Changes to a minibinder against the ribonuclease P protein component

The target was the protein component of ribonuclease P from Alphaproteobacteria.

Target sequence: MIQPPPRTTLPTLKKRAEFLAVAKGGRSSRRAFVMQAAASEDGPRIGYTVTKKTGNAVERNRIRRRFRAAVRAAAEQARSDVDYVLVGRRGALSAEFGDLVREIGQCLARAPLSGGDAPRPRHHRKRPAPGHPEQRRGGSDRRSETSSE

Starting binder sequence: MSEKEKKEILKILEAIAREYSKIANKLYNIITKINEKLNKAIKYFKKKGDKKTAKKLEKLQKKVNKYFDKLIEKVALKYAEVLRLIEEVKKQ

Predicted structure:
């Protein structure tokens, strides 16, 4: 057989420092997830982050399960020398599985390694809110509650 | 292959992909419901002080989730095979 077997798994990120490094890279936002991506000699690897703000324990496990299966279906599209983190959003609870696979695969292949594809809605800086403290450090430290398989 | 034949083949493959996606969604819904029921039972026996029964239920939950993860994995891989066929036909 000259056809190589399809890649069906990605090694997982294990350490908080690895998650933090990927969070400094690029991001691509979708209804079901945010994909973070960064250059890494050890890639391709993937981590999963579903914080307690996203849902209860059953809902978080459902999101992680859907992500793992969608990644297995899209694993061939992952780039060498890239690490990824899938950040769960509530849209992942109800998304069509085929749409998850397609969107995750697109991000594995093409997500930027710096910057983002769209700004976050409530942090648009063209209308700064006077008196609101700027929290550049917020948003990602909740990853201690997620696990990579 | 003619453009009309290409369109018909793509319609068939896309329908097959949709069926695999529907199977995956059903499996997700079933295991979610199983986990909700098992979580309630585990909580009940812990509140009752029956730690032995709660532990057995936790082991059952782990086994059932592992089996569903394997089923879902198989469906996801078949879905990916159909997606590859779709891309091959589009290149014709």
């Amino acid at each position: 057989m000259i056809q190589p077997p399809p890649r069906t798994t990605l090694p997982t990120l294990k350490k908080r420092a690895e998650f933090l490094a990927v969070a400094k890279g690029g991001r691509s936002s979708r209804r079901a997830f945010v994909m973070q991506a960064a250059a890494s000699e050890d890639g391709p690897r993937i981590g999963y982050t579903v914080t307690k703000k996203t849902g209860n324990a059953v809902e978080r496990n459902r999101i992680r399960r859907r992500f793992r299966a969608a990644v297995r279906a899209a694993a061939e599209q992952a780039r060498s020398d890239v690490d990824y983190v899938l950040v769960g959003r509530r849209g992942a609870l109800s998304a069509e599985f085929g749409d998850l696979v397609r969107e995750i695969g697109q991000c594995l292949a093409r997500a930027p390694l710096s910057g983002g594809d769209a700004p976050r809605p409530r942090h648009h800086r063209k209308r700064p809110a006077p008196g609101h403290p700027e929290q550049r450090r917020g948003g990602s430290d909740r990853r201690s509650e997620t696990s990579s398989e | 292959m003619s453009e009309k034949e290409k369109k018909e083949i793509l319609k068939i493959l896309e329908a097959i992909a949709r069926e695999y996606s529907k199977i995956a969604n059903k499996l997700y819904n079933i295991i979610t419901k199983i986990n909700e029921k098992l979580n309630k039972a585990i909580k009940y026996f812990k509140k009752k002080g029956d730690k032995k029964t709660a532990k057995k239920l936790e082991k059952l939950q782990k086994k059932v989730n592992k089996y569903f993860d394997k089923l879902i994995e198989k469906v996801a891989l078949k879905y990916a095979e159909v997606l590859r066929l779709i891309e091959e036909v589009k290149k014709q």

All structures and outcomes described here were computed with a structural model and remain unverified by measurement.

1. The first candidate carried p.Ala76Asp in the binder's second helix, where the alanine had packed against target Ala69 and Phe97. The bottom line was a prediction of much poorer binding than for the starting design, which remained the current lead. No reliable bound arrangement emerged. A carboxylate probably could not shed its water to sit against these nonpolar side chains.

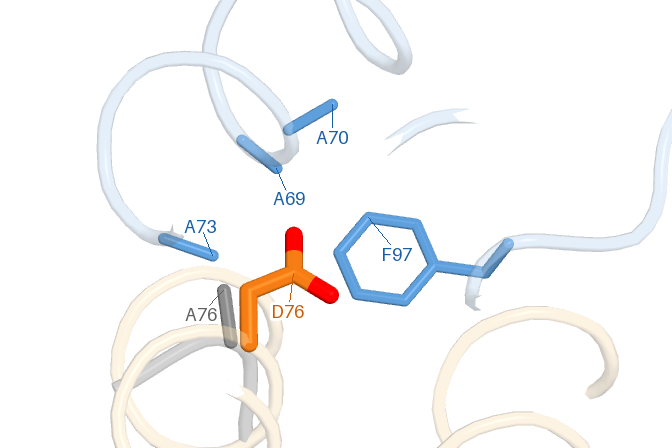
Binder p.Ala76Asp overlaid on the earlier design's pose, with the old side chain in gray, the new one in orange, and target Ala69, Ala70, Ala73 and Phe97 in blue. Each close-up shows one of several predicted models, with close polar atoms joined by dashes; the discussion ignores those that don't recur across predictions.

2. The change p.Ser21Tyr, in the first helix, replaced a serine that hydrogen-bonded to target Glu96 and the backbone of target Gly98. All told, the variant was predicted to bind far more weakly than the current lead. The model could not place it with confidence. Tyrosine also has a hydroxyl, but holds it at the end of a ring that was probably too large for so close an approach.

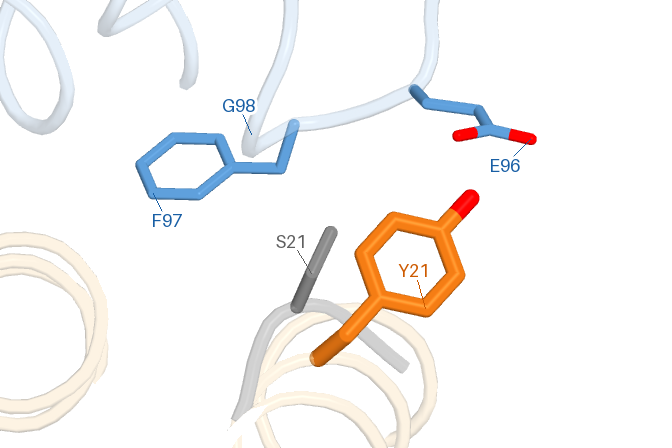
Binder p.Ser21Tyr beside target Glu96, Phe97 and Gly98.

3. In the second helix, p.Ala80Asp altered a residue that rested on target Ala73. After this change, the predicted affinity was much lower, and the candidate was dropped. Its position on the target was uncertain. The larger, charged side chain likely suited the close nonpolar contact poorly, and nearby target Glu76 may have repelled it.

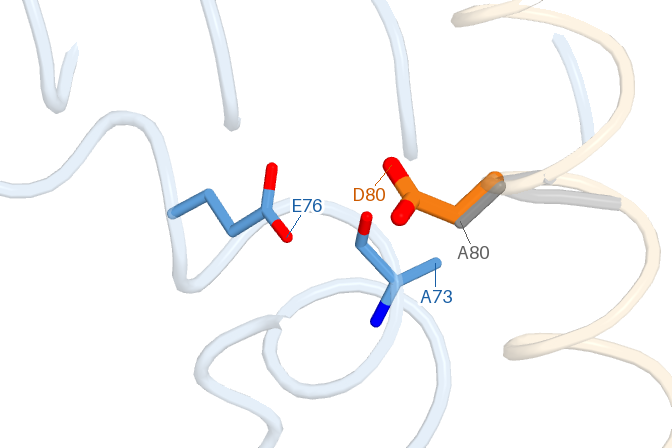
Binder p.Ala80Asp overlaid on the earlier design's pose, with target Ala73 and Glu76.

4. Binder Glu73, also in the second helix, packed against target Arg72 and formed a salt bridge with it. The change p.Glu73Gln removed the charge while preserving the length. Computed binding was essentially unaltered, so the current lead stood. Glutamine kept the packing without the salt bridge, suggesting that the ion pair had contributed little overall.

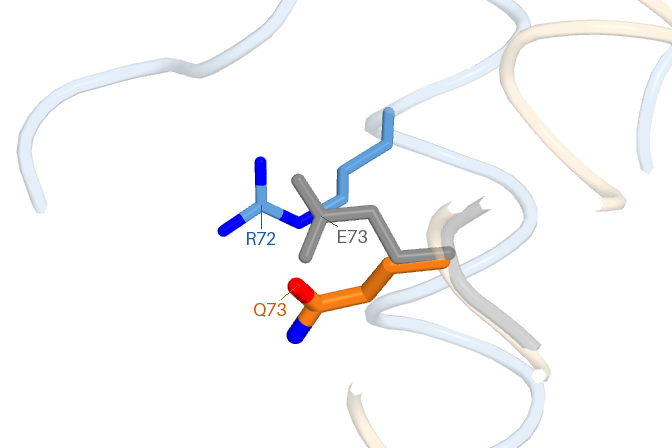
Binder p.Glu73Gln beside target Arg72.

5. The next candidate carried p.Asn25Asp in the first helix, where the asparagine had hydrogen-bonded to target Arg66 and the backbone of target Phe97. The prediction came down to improved binding, and this candidate became the current lead. Aspartate formed a salt bridge with Arg66, kept the backbone bond and also packed on Phe97, although binder Glu36 lost touch with target Val58. The gain probably came from adding a complementary charge with almost no change in shape.

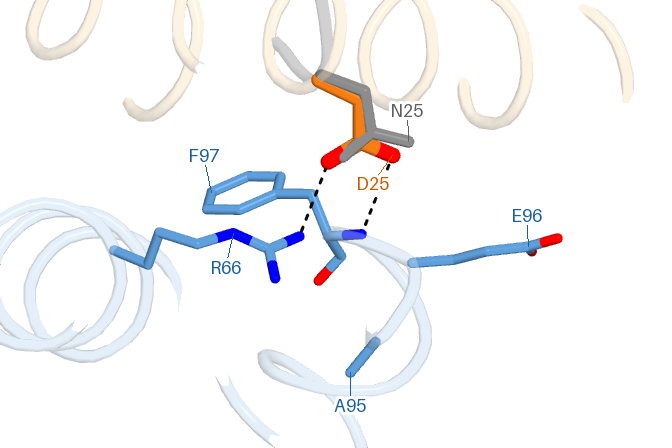
Binder p.Asn25Asp with target Arg66, Ala95, Glu96 and Phe97.

6. With Asp25 now in place, p.Ala76Leu enlarged the binder residue lying against target Ala69 and Phe97. Overall, the variant was expected to bind more weakly, and it was not kept. Leucine retained both contacts and reached target Arg66, but the binder shifted. Its Asp25 traded target Arg66 for Arg62 and its Tyr28 gained packing on target Val58 and Arg62, while its Ser21 and Ala24 lost their respective holds on target Gly98 and Phe97. Together with the aspartate result, this suggested a site suited to a side chain both small and nonpolar.

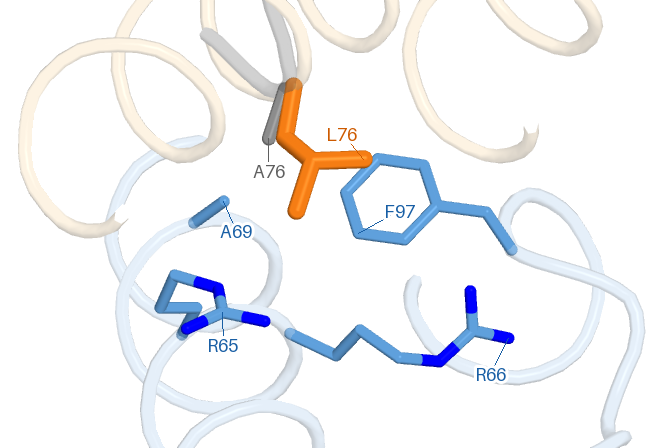
Binder p.Ala76Leu with target Arg65, Arg66, Ala69 and Phe97, the old binder overlaid on the new pose.

7. The change p.Leu83Met affected a second-helix residue that only grazed target Val101. Afterward, the predicted affinity was about the same, and leucine was retained. Methionine made no lasting contact with the target, and binder Tyr79 no longer packed on target Phe97. Position 83 seemed too peripheral for an exchange of similar nonpolar residues to matter.

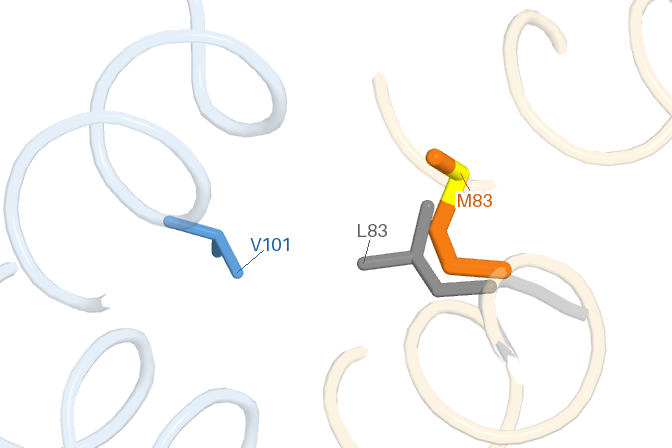
Binder p.Leu83Met near target Val101.

8. One helical turn away, p.Tyr79Glu replaced a binder ring that packed on target Phe97, Gly98 and Val101. The calculation gave far weaker binding, and the current lead stood. No dependable pose was found. Glutamate likely failed to cover this nonpolar patch as the broad ring had, and brought a charge to it as well.

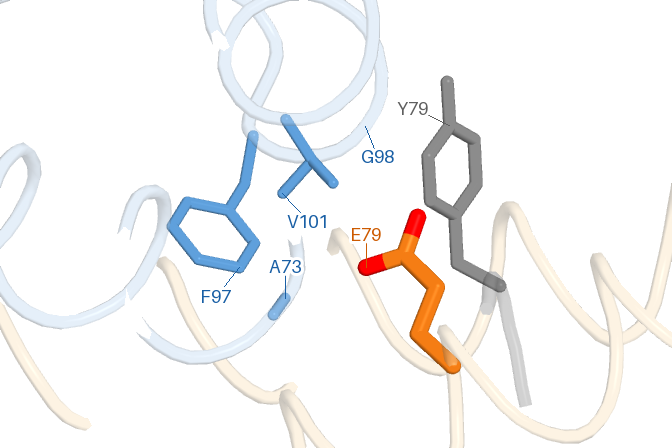
Binder p.Tyr79Glu with target Ala73, Phe97, Gly98 and Val101.

9. Binder Tyr28, in the first helix, packed on target Arg65, Arg66 and Phe97 and shared a backbone hydrogen bond with target Arg62. The candidate p.Tyr28Trp enlarged its ring. The net prediction was much poorer binding, so the change was discarded. Tryptophan lay against all three arginines but lost Phe97 and the hydrogen bond. Binder Ile31, Asn65 and Ile72 all lost contact with target Arg65, although binder Asp69 gained packing there. The extra bulk probably disturbed the fit around that arginine.

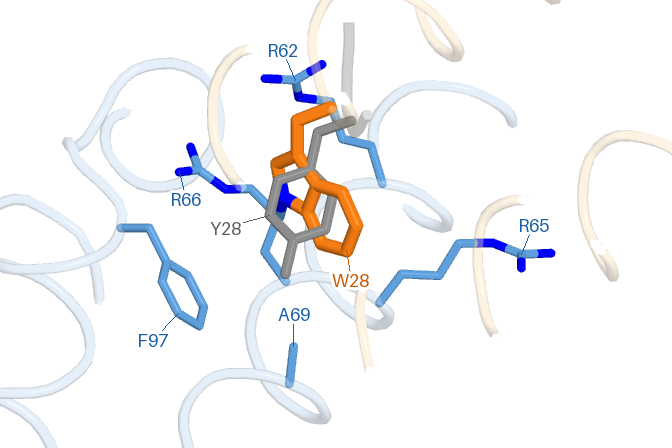
Binder p.Tyr28Trp with target Arg62, Arg65, Arg66, Ala69 and Phe97.

10. In the second helix, p.Asn65Tyr replaced the binder asparagine that hydrogen-bonded to target Arg65. On balance, this variant was predicted to bind more weakly and was set aside. The new ring packed on the arginine, and binder Tyr28 gained a hydrogen bond to the arginine's backbone, but binder Ile31 and Ile72 both lost their packing against it. The ring apparently cost more in existing contacts than it supplied.

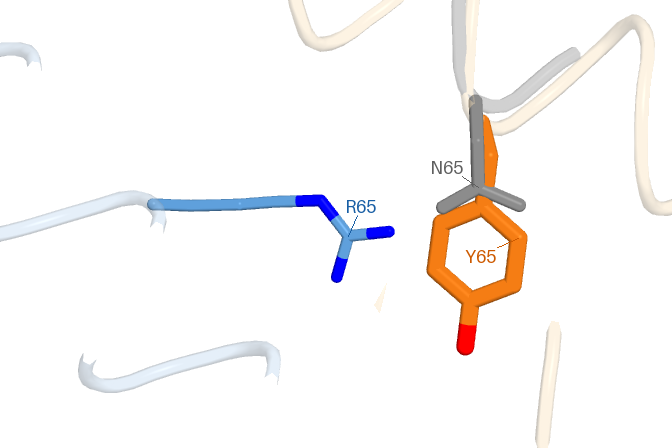
Binder p.Asn65Tyr beside target Arg65.

11. The change p.Ala80Trp put a large aromatic group where the binder's methyl group had met target Ala73. With it, the expected affinity was much lower, and alanine was kept. Tryptophan packed on target Ala73 and Glu76 and hydrogen-bonded to the Ala73 backbone, so the contacts alone did not explain the decline. Since aspartate had also fared badly, the site probably had little room for anything beyond alanine.

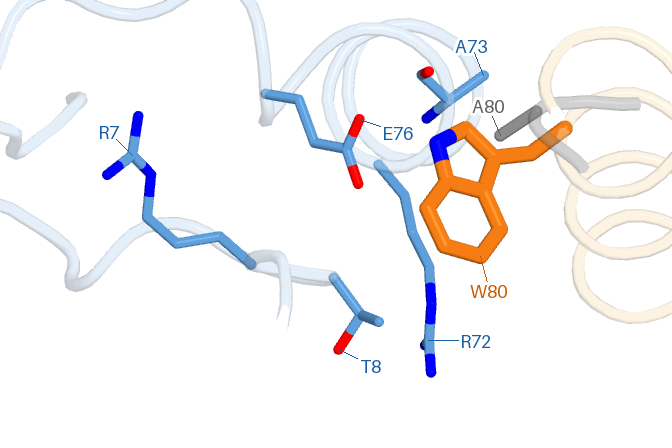
Binder p.Ala80Trp with target Arg7, Thr8, Arg72, Ala73 and Glu76.

12. The candidate p.Glu73Leu made a nonpolar replacement for the binder glutamate that packed and paired with target Arg72. Tighter binding was computed, and it became the current lead, carrying Asp25 and Leu73. Leucine kept the packing, while the salt bridge disappeared, as did the contact of binder Tyr79 with target Phe97. Because glutamine had made no difference, charge removal alone was an unlikely explanation. Leucine may have better matched the hydrocarbon part of the arginine side chain, or helped stabilize the binder's helix.

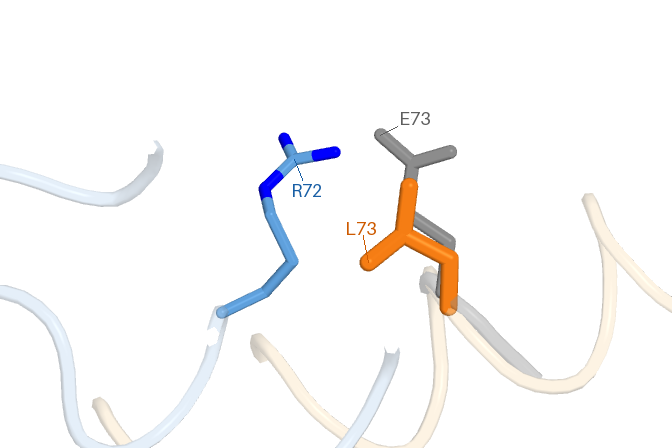
Binder p.Glu73Leu beside target Arg72.

13. Next, p.Asn65Glu placed a negative charge where the binder's asparagine had hydrogen-bonded to target Arg65. The upshot was that predicted binding was largely unaffected, and the current lead stayed. Glutamate formed a salt bridge with that arginine and a hydrogen bond to target Asn61. These gains may have been offset by the cost of desolvating and ordering a flexible, charged side chain. The position seemed to accept polar residues more readily than a bulky ring.

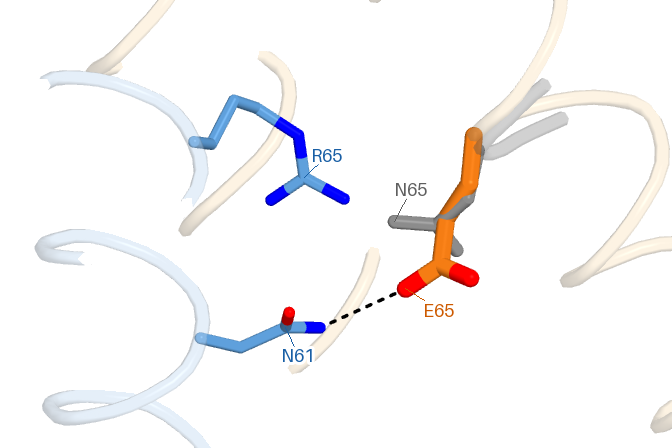
Binder p.Asn65Glu with target Asn61 and Arg65.

14. In the first helix, p.Asn29Trp replaced an asparagine that hydrogen-bonded to target Arg62. Altogether, the variant was modelled as binding far more weakly, and it went no further. Tryptophan found no steady partner, and neighboring binder Tyr28 lost its backbone bond to Arg62 and its packing on target Arg65 and Phe97. Binder Asp69 gained some packing on Arg65. The large ring likely both removed a useful polar contact and unsettled the adjacent ones.

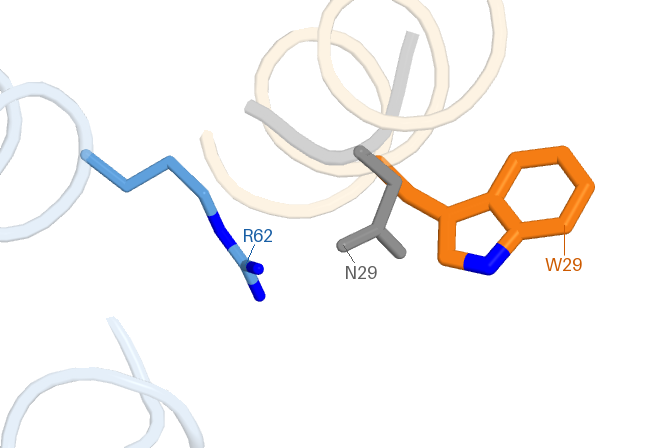
Binder p.Asn29Trp near target Arg62.

15. The change p.Tyr28Asp put a short acidic side chain in place of the binder ring that lay among target Arg62, Arg65, Arg66 and Phe97. After the change, predicted affinity was higher, and Asp28 joined Asp25 and Leu73 in the current lead. Aspartate gave up Phe97 but formed salt bridges with all three arginines, packed on Arg62 and Arg66, and shared a backbone hydrogen bond with Arg65. Binder Thr32 moved its hydrogen bond from target Arg62 to Arg65, binder Asp69 moved its salt bridge from target Arg65 to Arg68, and binder Asn65 lost its hydrogen bond. A compact negative charge probably suited this positive cluster better than either aromatic ring.

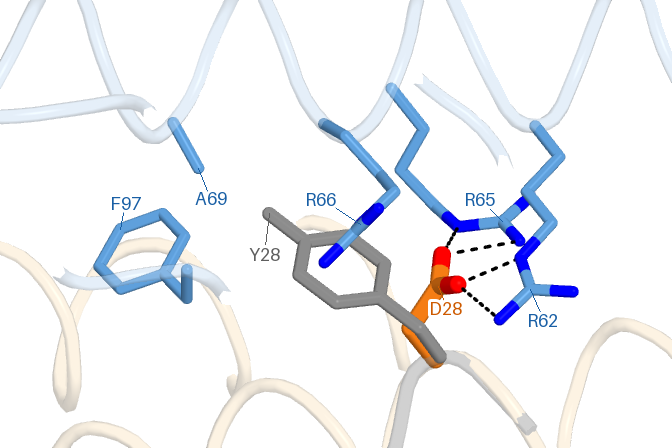
Binder p.Tyr28Asp with target Arg62, Arg65, Arg66, Ala69 and Phe97.

16. Farther along the first helix, p.Asn39Lys altered a residue that only brushed target Val58. Computed binding showed no real difference, and the change was not adopted. Lysine brushed the valine just as lightly, while binder Asp69 picked up packing on target Arg65. The side chain presumably remained mostly in solvent.

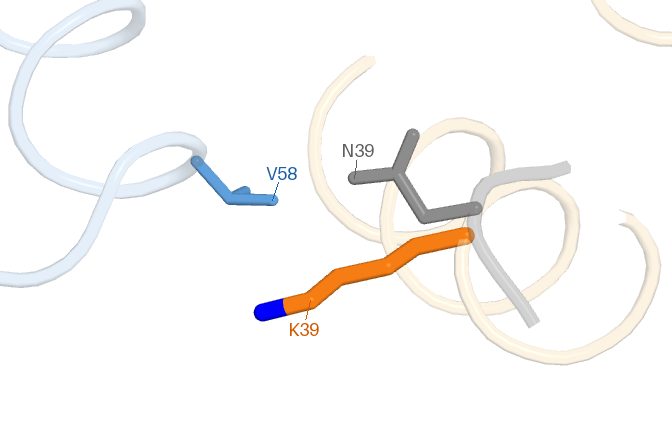
Binder p.Asn39Lys near target Val58.

17. The candidate p.Glu14Arg reversed the charge of a first-helix residue with no sustained target contact. In sum, predicted binding was about the same, and the current lead was retained. Arginine made no lasting contact either, so the position was probably too distant for its charge to matter.

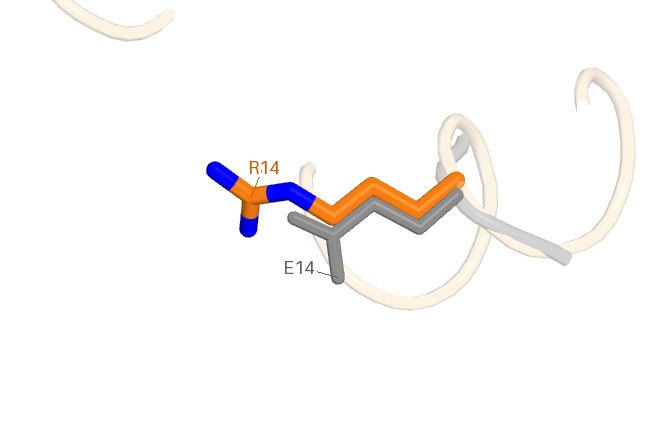
Binder p.Glu14Arg, with no target residue close enough to be drawn.

The best design overall combined p.Asn25Asp, p.Glu73Leu and p.Tyr28Asp. It had a confidently modelled interface and was predicted to bind far better than the starting design.

Final binder sequence: MSEKEKKEILKILEAIAREYSKIADKLDNIITKINEKLNKAIKYFKKKGDKKTAKKLEKLQKKVNKYFDKLILKVALKYAEVLRLIEEVKKQ

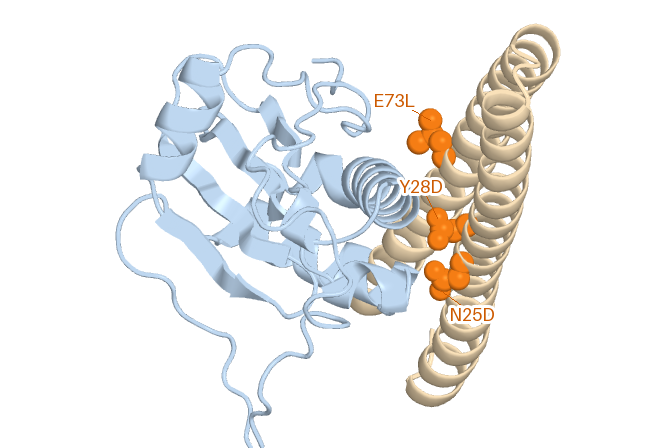
The final complex, with the target in pale blue, the binder in pale orange, and the side chains that differ from the start as orange spheres.

The predictions favored a binder that met the target's arginine cluster with compact acidic and polar side chains. Binder Asp28 paired with target Arg62, Arg65 and Arg66, binder Asp25 paired with Arg66, and binder Asn29 hydrogen-bonded to Arg62. Binder Ile31 and Ile72 supplied packing against target Arg65. Not every salt bridge brought a predicted gain: glutamate at binder position 65 made little difference, and leucine was preferred to glutamate at binder position 73, against target Arg72.

On the neighboring, largely nonpolar surface, the predictions favored a close fit without charge. This meant alanine at binder position 76 against target Ala69 and Phe97, alanine at binder position 80 against target Ala73, and the ring of binder Tyr79 across target Phe97, Gly98 and Val101. A small serine at binder position 21 bonded to the Gly98 backbone. The changes to avoid, by these predictions, were acidic residues at binder positions 76, 79 and 80 and added bulk at 21, 28, 29, 65, 76 and 80, even where a larger side chain made new contacts. The peripheral binder positions 14, 39 and 83 were indifferent to the changes tried.